Scientist: The target is a bacterial addiction module toxin of the RelE/StbE family, and the site is a helical face with an adjoining strand.

Target sequence: MIYEVRYDELALKQLKKMDRATKELIISYIEKNLVGTENPRLKGKPLVRNLADLWRYRVENYRIIAEINGNEITIFILEVEHRSKIYKKS

Starting nanobody: QVKLEESGGGLVQAGGSLRLSCAASERDSDINRMAWFRQAPGAEREFVAVISLYSGITYYADSVKGRFTISRDNAKVTVYLQMNNLKREDTAVYFCAVQGLGLVSIRASGFDYWGQGTQVTVSS

Predicted starting complex, target first:
Amino acid sequence: MIYEVRYDELALKQLKKMDRATKELIISYIEKNLVGTENPRLKGKPLVRNLADLWRYRVENYRIIAEINGNEITIFILEVEHRSKIYKKS
Amino acid sequence: QVKLEESGGGLVQAGGSLRLSCAASERDSDINRMAWFRQAPGAEREFVAVISLYSGITYYADSVKGRFTISRDNAKVTVYLQMNNLKREDTAVYFCAVQGLGLVSIRASGFDYWGQGTQVTVSS
């Protein structure tokens, strides 16, 4: 089975605020690794420990928060945000 | 609102080649992917090829792999379909379509704007 990708309105607004180079970096990652994938969990990690449907991916200083819906075979891109170097904890 | 203008269709003998072009008007829309679909008389509209304007990644229908090439002009919002080794079954009206960021799909329902189409006729 291959997954489709949908962007939530928040993620679209976040991308619109980014410069062209950053937007291209993030969108290219999504299209290369998530669009049409048979395994959306091959990369990235769970956002919350025990919630396998909420996933995060890392692209340089940005993270992508996604919901993986196996019933609809769709990855929903919920948020794209810059990682704060001052306040981030792994 | 995006306007699409296709060109390059026509009559060609089997085994021949054609190059289709589709130019999109530049608006405030955030075009992500551009694709070609085709429709033969009495048939449903069929996906042919797609290219991402951000990543350059392409995808082709099985029926055209190895014969057709989709490409883009980085300086313009324009895509091309190079069709080689044409067969009678390639006869159809070819439509250009664009897709924004919200939905990434190869289904016709996932494309927001469509051109008027250009006829390609392959004779024996």

How do they meet?

Colleague: All structures and outcomes here are computed predictions, not assay measurements. Numbering runs sequentially along each chain. The binder's CDR1 and CDR2 loops sit around target Glu31, while CDR3 pairs with the backbone of target Val5 and Tyr7.

Scientist: The opening round edits binder serine 55 to leucine, glycine 102 to phenylalanine and valine 104 to tyrosine. What happens?

Colleague: The originals hydrogen-bond to target Glu31, Tyr7 and Val5, respectively. The edits are predicted to impair binding sharply, leaving no reliable pose. Added bulk may crowd those bonds.

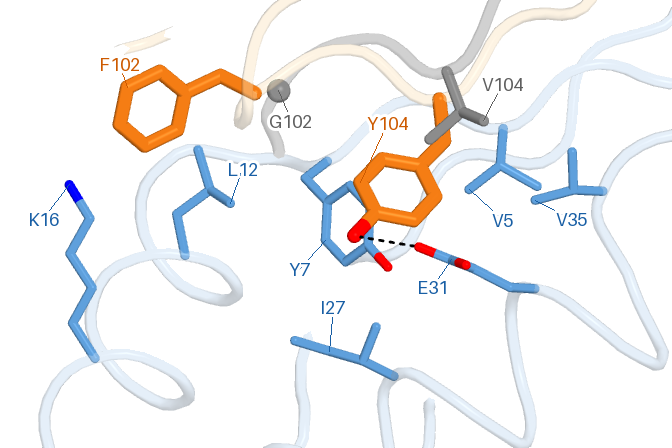
Valine 104 to tyrosine and glycine 102 to phenylalanine near target Val5 and Tyr7, with old side chains gray, new ones orange and target residues blue. Here and below, any dashes link polar atoms that lie close in one sampled model; a bond that most other predictions lack is treated as absent in the text.

Scientist: And serine 52 to lysine, in CDR2?

Colleague: The serine hydrogen-bonds to target Glu31. Lysine is predicted to impair binding greatly, and placement becomes uncertain. Despite its complementary charge, it may be too long.

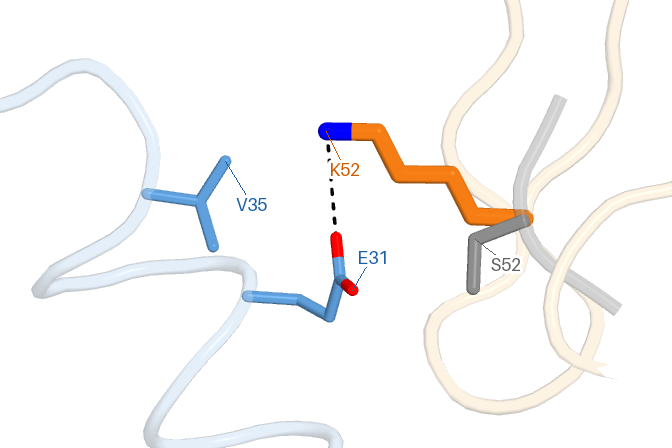
Serine 52 to lysine near target Glu31 and Val35.

Scientist: What about serine 29 to aspartate, tyrosine 54 to phenylalanine and glycine 110 to alanine?

Colleague: Only the tyrosine has steady contacts, against target Glu24 and Ile27. The trio is predicted to improve binding and becomes the running best. Phenylalanine keeps those contacts, suggesting the hydroxyl is dispensable, while binder Val104 gains packing against target Tyr7, and binder Ser105 against target Glu4. No single edit can take credit.

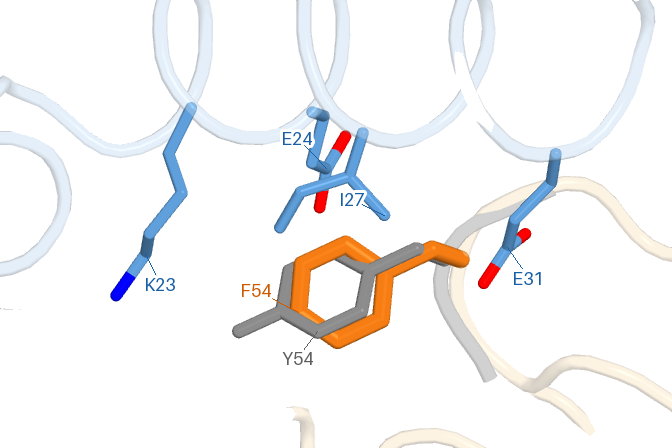
Tyrosine 54 to phenylalanine near target Glu24 and Ile27.

Scientist: From there, leucine 103 to glycine, in CDR3?

Colleague: The leucine rests against target Arg6. Removing it is predicted to improve binding, so the edit carries forward. Glycine has no steady contact, but binder Asp29 now meets target Arg20, binder Asp30 forms a salt bridge with target Lys23, and binder Phe54 gains a backbone hydrogen bond to target Ser28. Binder Asn32 releases target Glu31, and binder Leu101 leaves target Tyr7 and Leu12. A more flexible loop may let the nanobody settle toward the helices.

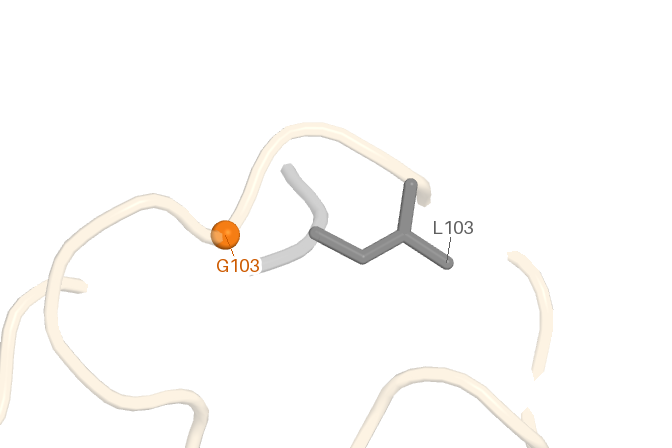
Leucine 103 to glycine, with the old binder laid onto the new pose.

Scientist: Aspartate 29 to glycine, leucine 53 to isoleucine and phenylalanine 54 to glutamate?

Colleague: All three originals touch target Arg20, and the ring also covers target Lys23, Glu24 and Ile27. This round is predicted to impair binding severely, with no dependable pose. Glutamate probably suits neither nonpolar Ile27 nor acidic Glu24.

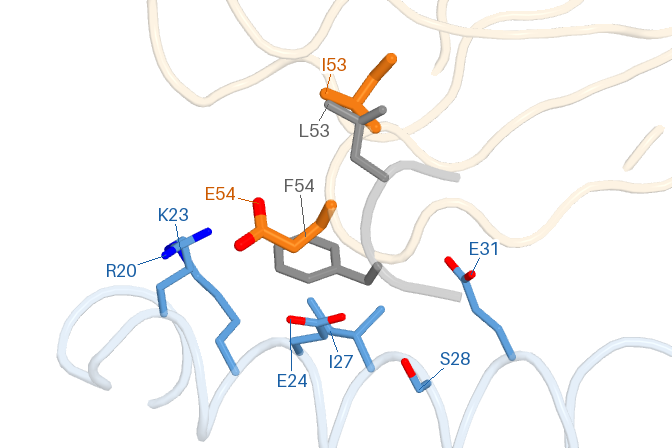
Phenylalanine 54 to glutamate and leucine 53 to isoleucine near target Arg20, Glu24 and Ile27.

Scientist: What about phenylalanine 54 to isoleucine alone?

Colleague: Replacing the ring on that same patch is predicted to impair binding greatly. Isoleucine touches target Glu24, Ile27 and Ser28 but misses Arg20 and Lys23, and binder Leu53 loses its backbone bond to target Arg20. Hydrophobicity without the ring's reach seems insufficient.

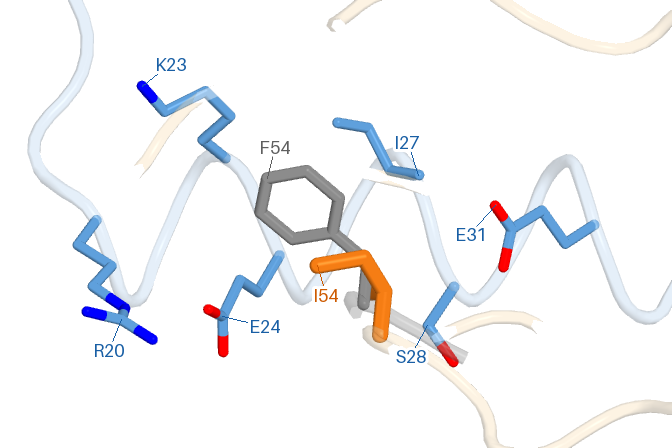
Phenylalanine 54 to isoleucine near target Arg20, Lys23 and Ile27.

Scientist: Aspartate 29 to tyrosine, phenylalanine 54 to tryptophan and serine 55 to aspartate?

Colleague: The first two share target Arg20, while the serine nestles among target Ser28, Glu31 and Lys32. Together the edits are predicted to impair binding heavily. No clear pose emerges; oversized rings or charge repulsion could contribute.

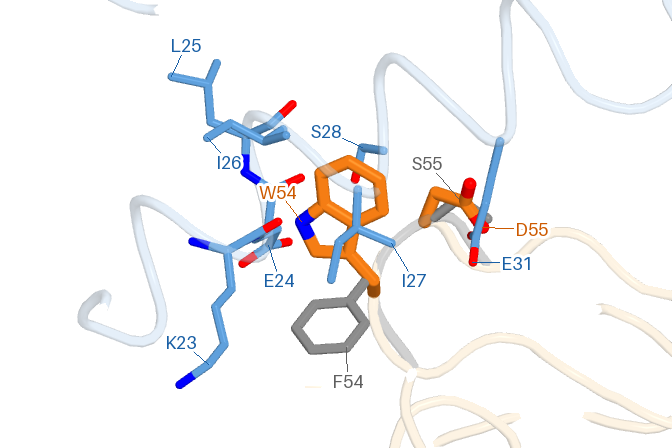
Phenylalanine 54 to tryptophan and serine 55 to aspartate, laid onto the earlier pose near target Ile27 and Glu31.

Scientist: Serine 52 to arginine, serine 55 to glutamate and glycine 102 to methionine?

Colleague: Both serines hydrogen-bond to target Glu31, and the glycine grazes target Tyr7 and Leu12. The combination is predicted to impair binding sharply, with placement unresolved. Long side chains may not fit around Glu31.

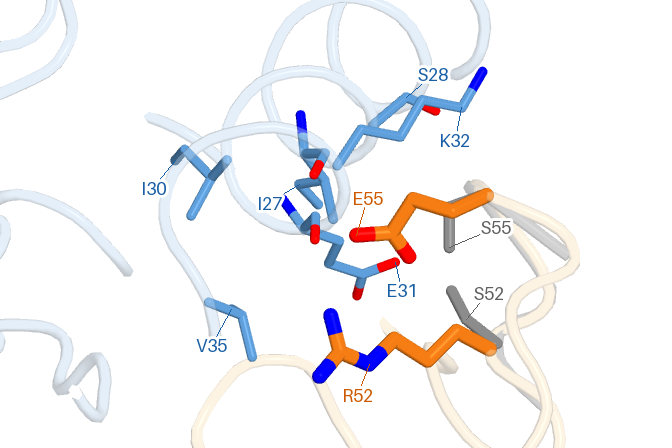
Serine 55 to glutamate and serine 52 to arginine, laid onto the earlier pose near target Glu31 and Lys32.

Scientist: Aspartate 29 to glutamate, aspartate 30 to tryptophan and valine 104 to arginine?

Colleague: The aspartates meet target Arg20 and Lys23, and the valine brushes target Val5. These edits are predicted to impair binding greatly, giving no trustworthy pose. Losing the salt bridge to Lys23 is one possible cause.

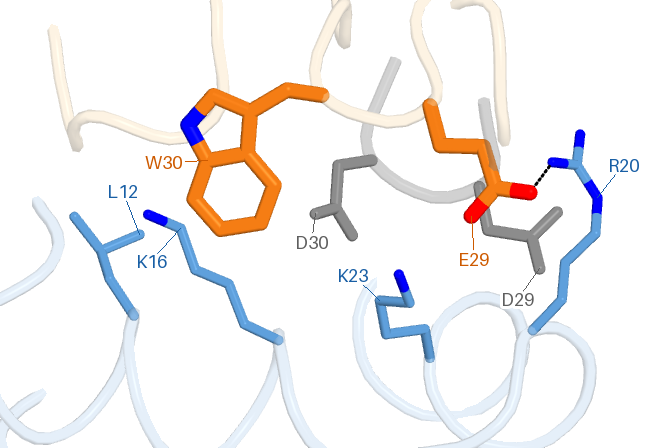
Aspartate 30 to tryptophan and aspartate 29 to glutamate near target Arg20 and Lys23.

Scientist: How does serine 55 to aspartate fare alone?

Colleague: It replaces a hydrogen-bond partner of target Glu31 and is predicted to impair binding severely. The nanobody finds no settled position, plausibly because one carboxylate would face another.

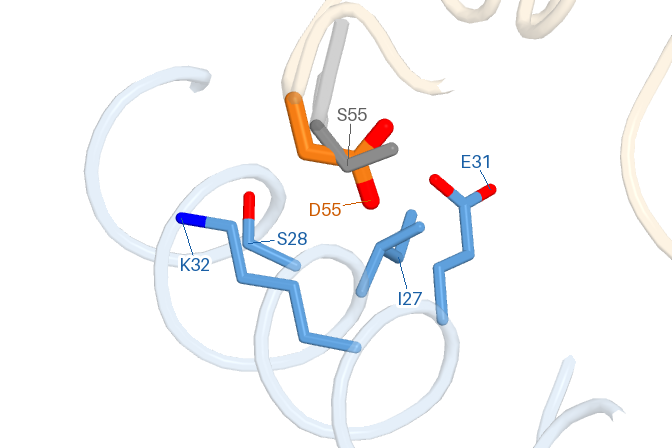
Serine 55 to aspartate, laid onto the earlier pose near target Ser28, Glu31 and Lys32.

Scientist: And phenylalanine 54 to arginine?

Colleague: The ring spans the target helix from Arg20 to Ile27. Arginine is predicted to impair binding steeply, without a reliable pose. Any attraction to target Glu24 may be outweighed by lost ring packing and nearby positive charges.

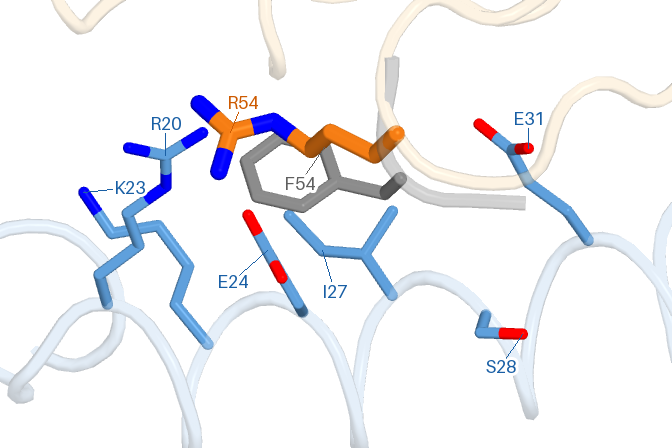
Phenylalanine 54 to arginine near target Arg20, Lys23 and Glu24.

Scientist: Leucine 53 to tyrosine, phenylalanine 54 to leucine and glycine 102 to methionine?

Colleague: The leucine's backbone bonds to target Arg20, beside the ring's patch, and the glycine skims target Tyr7 and Leu12. This round is predicted to impair binding greatly. The pose shifts: methionine reaches target Leu12, Leu15 and Lys23, but tyrosine has no steady contact, the new leucine misses target Arg20 and Lys23, and binder Asp30 loses its salt bridge. The added packing apparently cannot compensate.

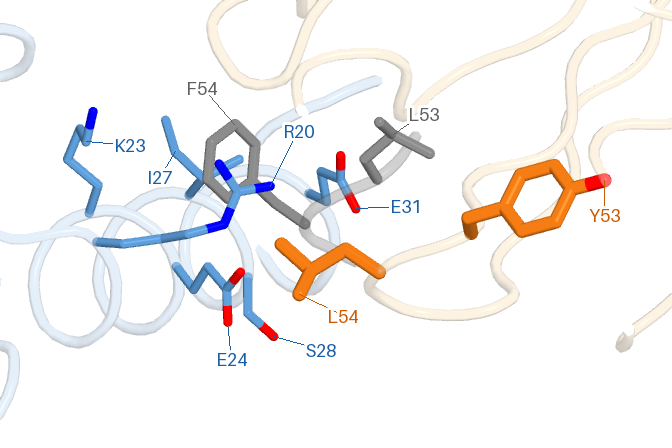
Phenylalanine 54 to leucine and leucine 53 to tyrosine near target Arg20, Glu24 and Ile27.

Scientist: Isoleucine 57 to serine, leucine 101 to arginine and glycine 102 to leucine?

Colleague: The isoleucine lies against target Glu31 and Lys32, the leucine against target Leu15, Lys16 and Lys23, and the glycine lightly by target Tyr7 and Leu12. The set is predicted to impair binding heavily, leaving placement uncertain. Arginine between lysines may be repelled, and serine offers little packing.

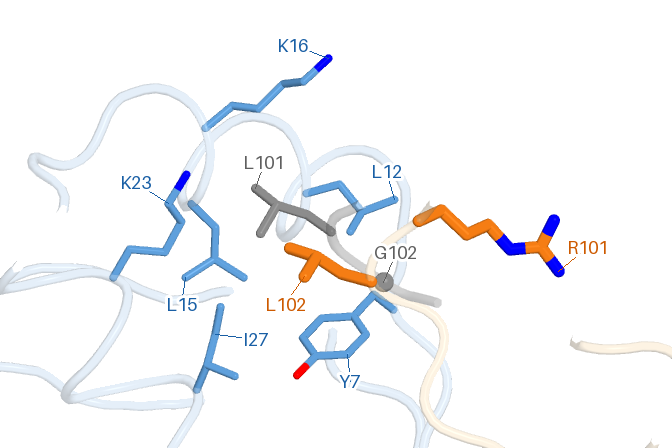
Glycine 102 to leucine and leucine 101 to arginine near target Leu15, Lys16 and Lys23.

Scientist: Isoleucine 106 to asparagine?

Colleague: This CDR3 residue has no steady target contact. The edit is predicted to improve binding and joins the running best. Asparagine makes no steady contact either, so the contacts don't explain the gain.

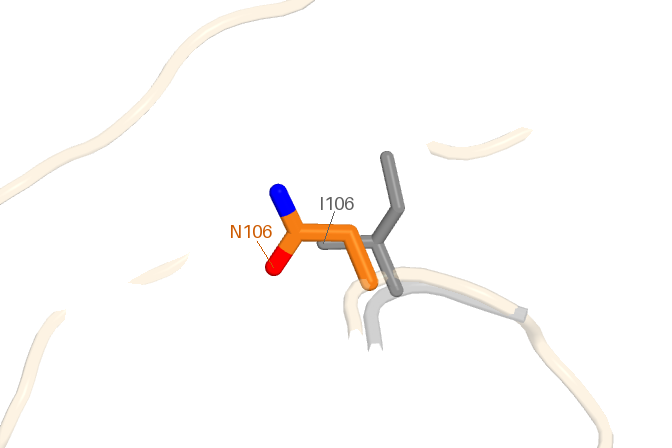
Isoleucine 106 to asparagine, with no target residue close enough to draw.

Scientist: Asparagine 32 to serine, glycine 103 to serine and valine 104 to threonine?

Colleague: In the running best, the asparagine again bonds to target Glu31, the glycine lacks steady contacts, and the valine grazes target Val5 and Tyr7. The edits are predicted to impair binding sharply. Binder Thr104 hydrogen-bonds to target Val5, which binder Ser103 brushes, but CDR1 loses its contacts with target Arg20, Lys23 and Glu31. Regaining the strand may cost the hold on the helix.

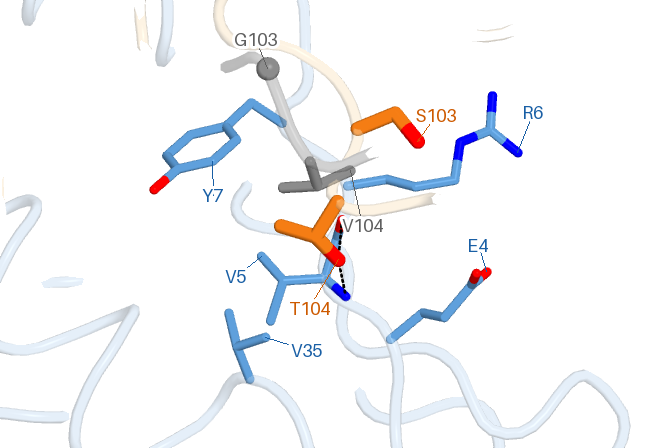
Valine 104 to threonine and glycine 103 to serine near target Val5, Arg6 and Val35.

Scientist: Serine 55 to leucine, isoleucine 57 to leucine and leucine 101 to isoleucine?

Colleague: The first two touch target Glu31 and Lys32, the third target Leu15, Lys16 and Lys23. These swaps are predicted to impair binding severely, with no convincing pose. The missing hydroxyl or altered branching could be responsible.

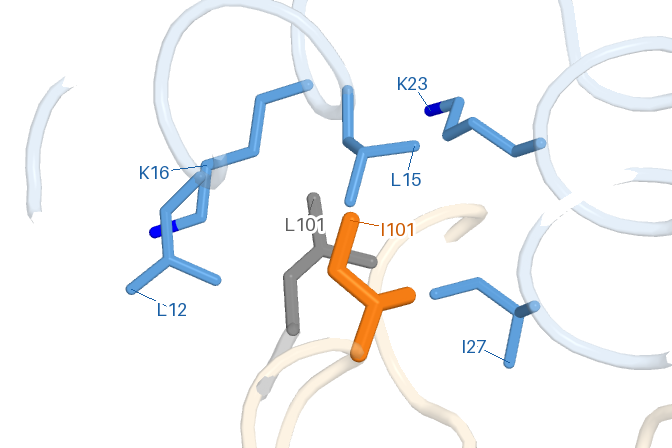
Leucine 101 to isoleucine near target Leu15, Lys16 and Lys23.

Scientist: Aspartate 29 to tyrosine, serine 52 to asparagine and serine 55 to histidine?

Colleague: The aspartate touches target Arg20, and both serines bond to target Glu31. This round is predicted to impair binding greatly. Tyrosine makes no steady contact, while asparagine merely brushes target Glu31 and histidine target Lys32. Larger polar groups seem unable to reproduce the serines' geometry.

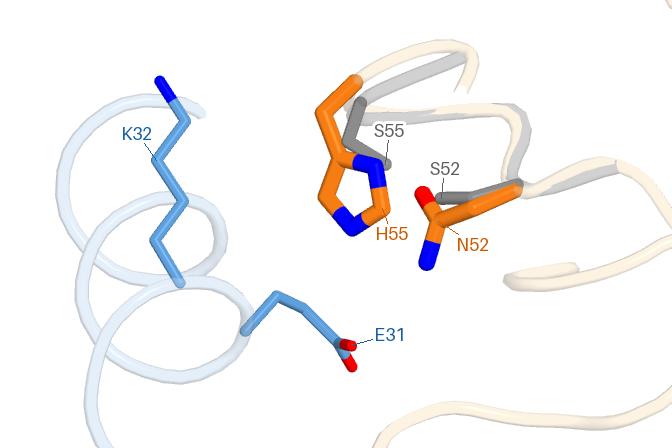
Serine 55 to histidine and serine 52 to asparagine near target Glu31 and Lys32, with the old binder laid onto the new pose.

Scientist: Which design is best overall?

Colleague: The one carrying serine 29 to aspartate, tyrosine 54 to phenylalanine, leucine 103 to glycine, isoleucine 106 to asparagine and glycine 110 to alanine. Together they are predicted to improve binding greatly over the start, with a confidently modelled interface.

Final sequence: QVKLEESGGGLVQAGGSLRLSCAASERDDDINRMAWFRQAPGAEREFVAVISLFSGITYYADSVKGRFTISRDNAKVTVYLQMNNLKREDTAVYFCAVQGLGGVSNRASAFDYWGQGTQVTVSS

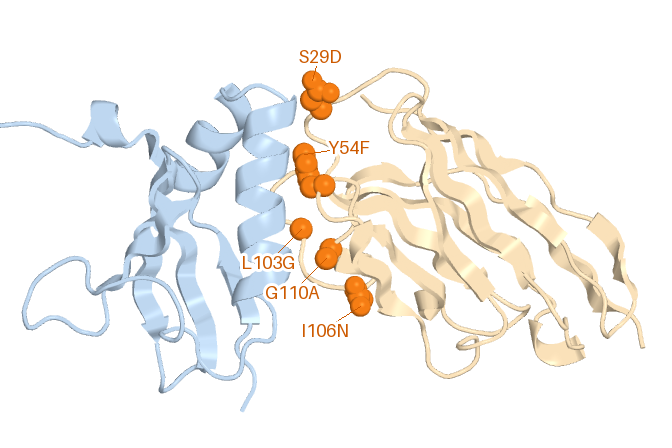
The final complex, with the target pale blue, the binder pale orange and changed side chains as orange spheres.

Scientist: So what does this target want from a binder?

Colleague: The predictions favor a close fit to its helices. Binder Phe54 supplies an aromatic ring across target Arg20, Lys23, Glu24 and Ile27. Binder Ser52 and Ser55 offer small hydroxyl side chains to target Glu31, supported by binder Asn32. Binder Asp30 pairs with target Lys23, and binder Ile57 and Leu101 add nonpolar packing, though no round isolates those three. In CDR3, the predictions prefer glycine at 103 and asparagine at 106. They disfavor aliphatic or charged replacements at binder position 54, bulk or charge at 52 and 55, and apparently strand contacts gained at the helices' expense.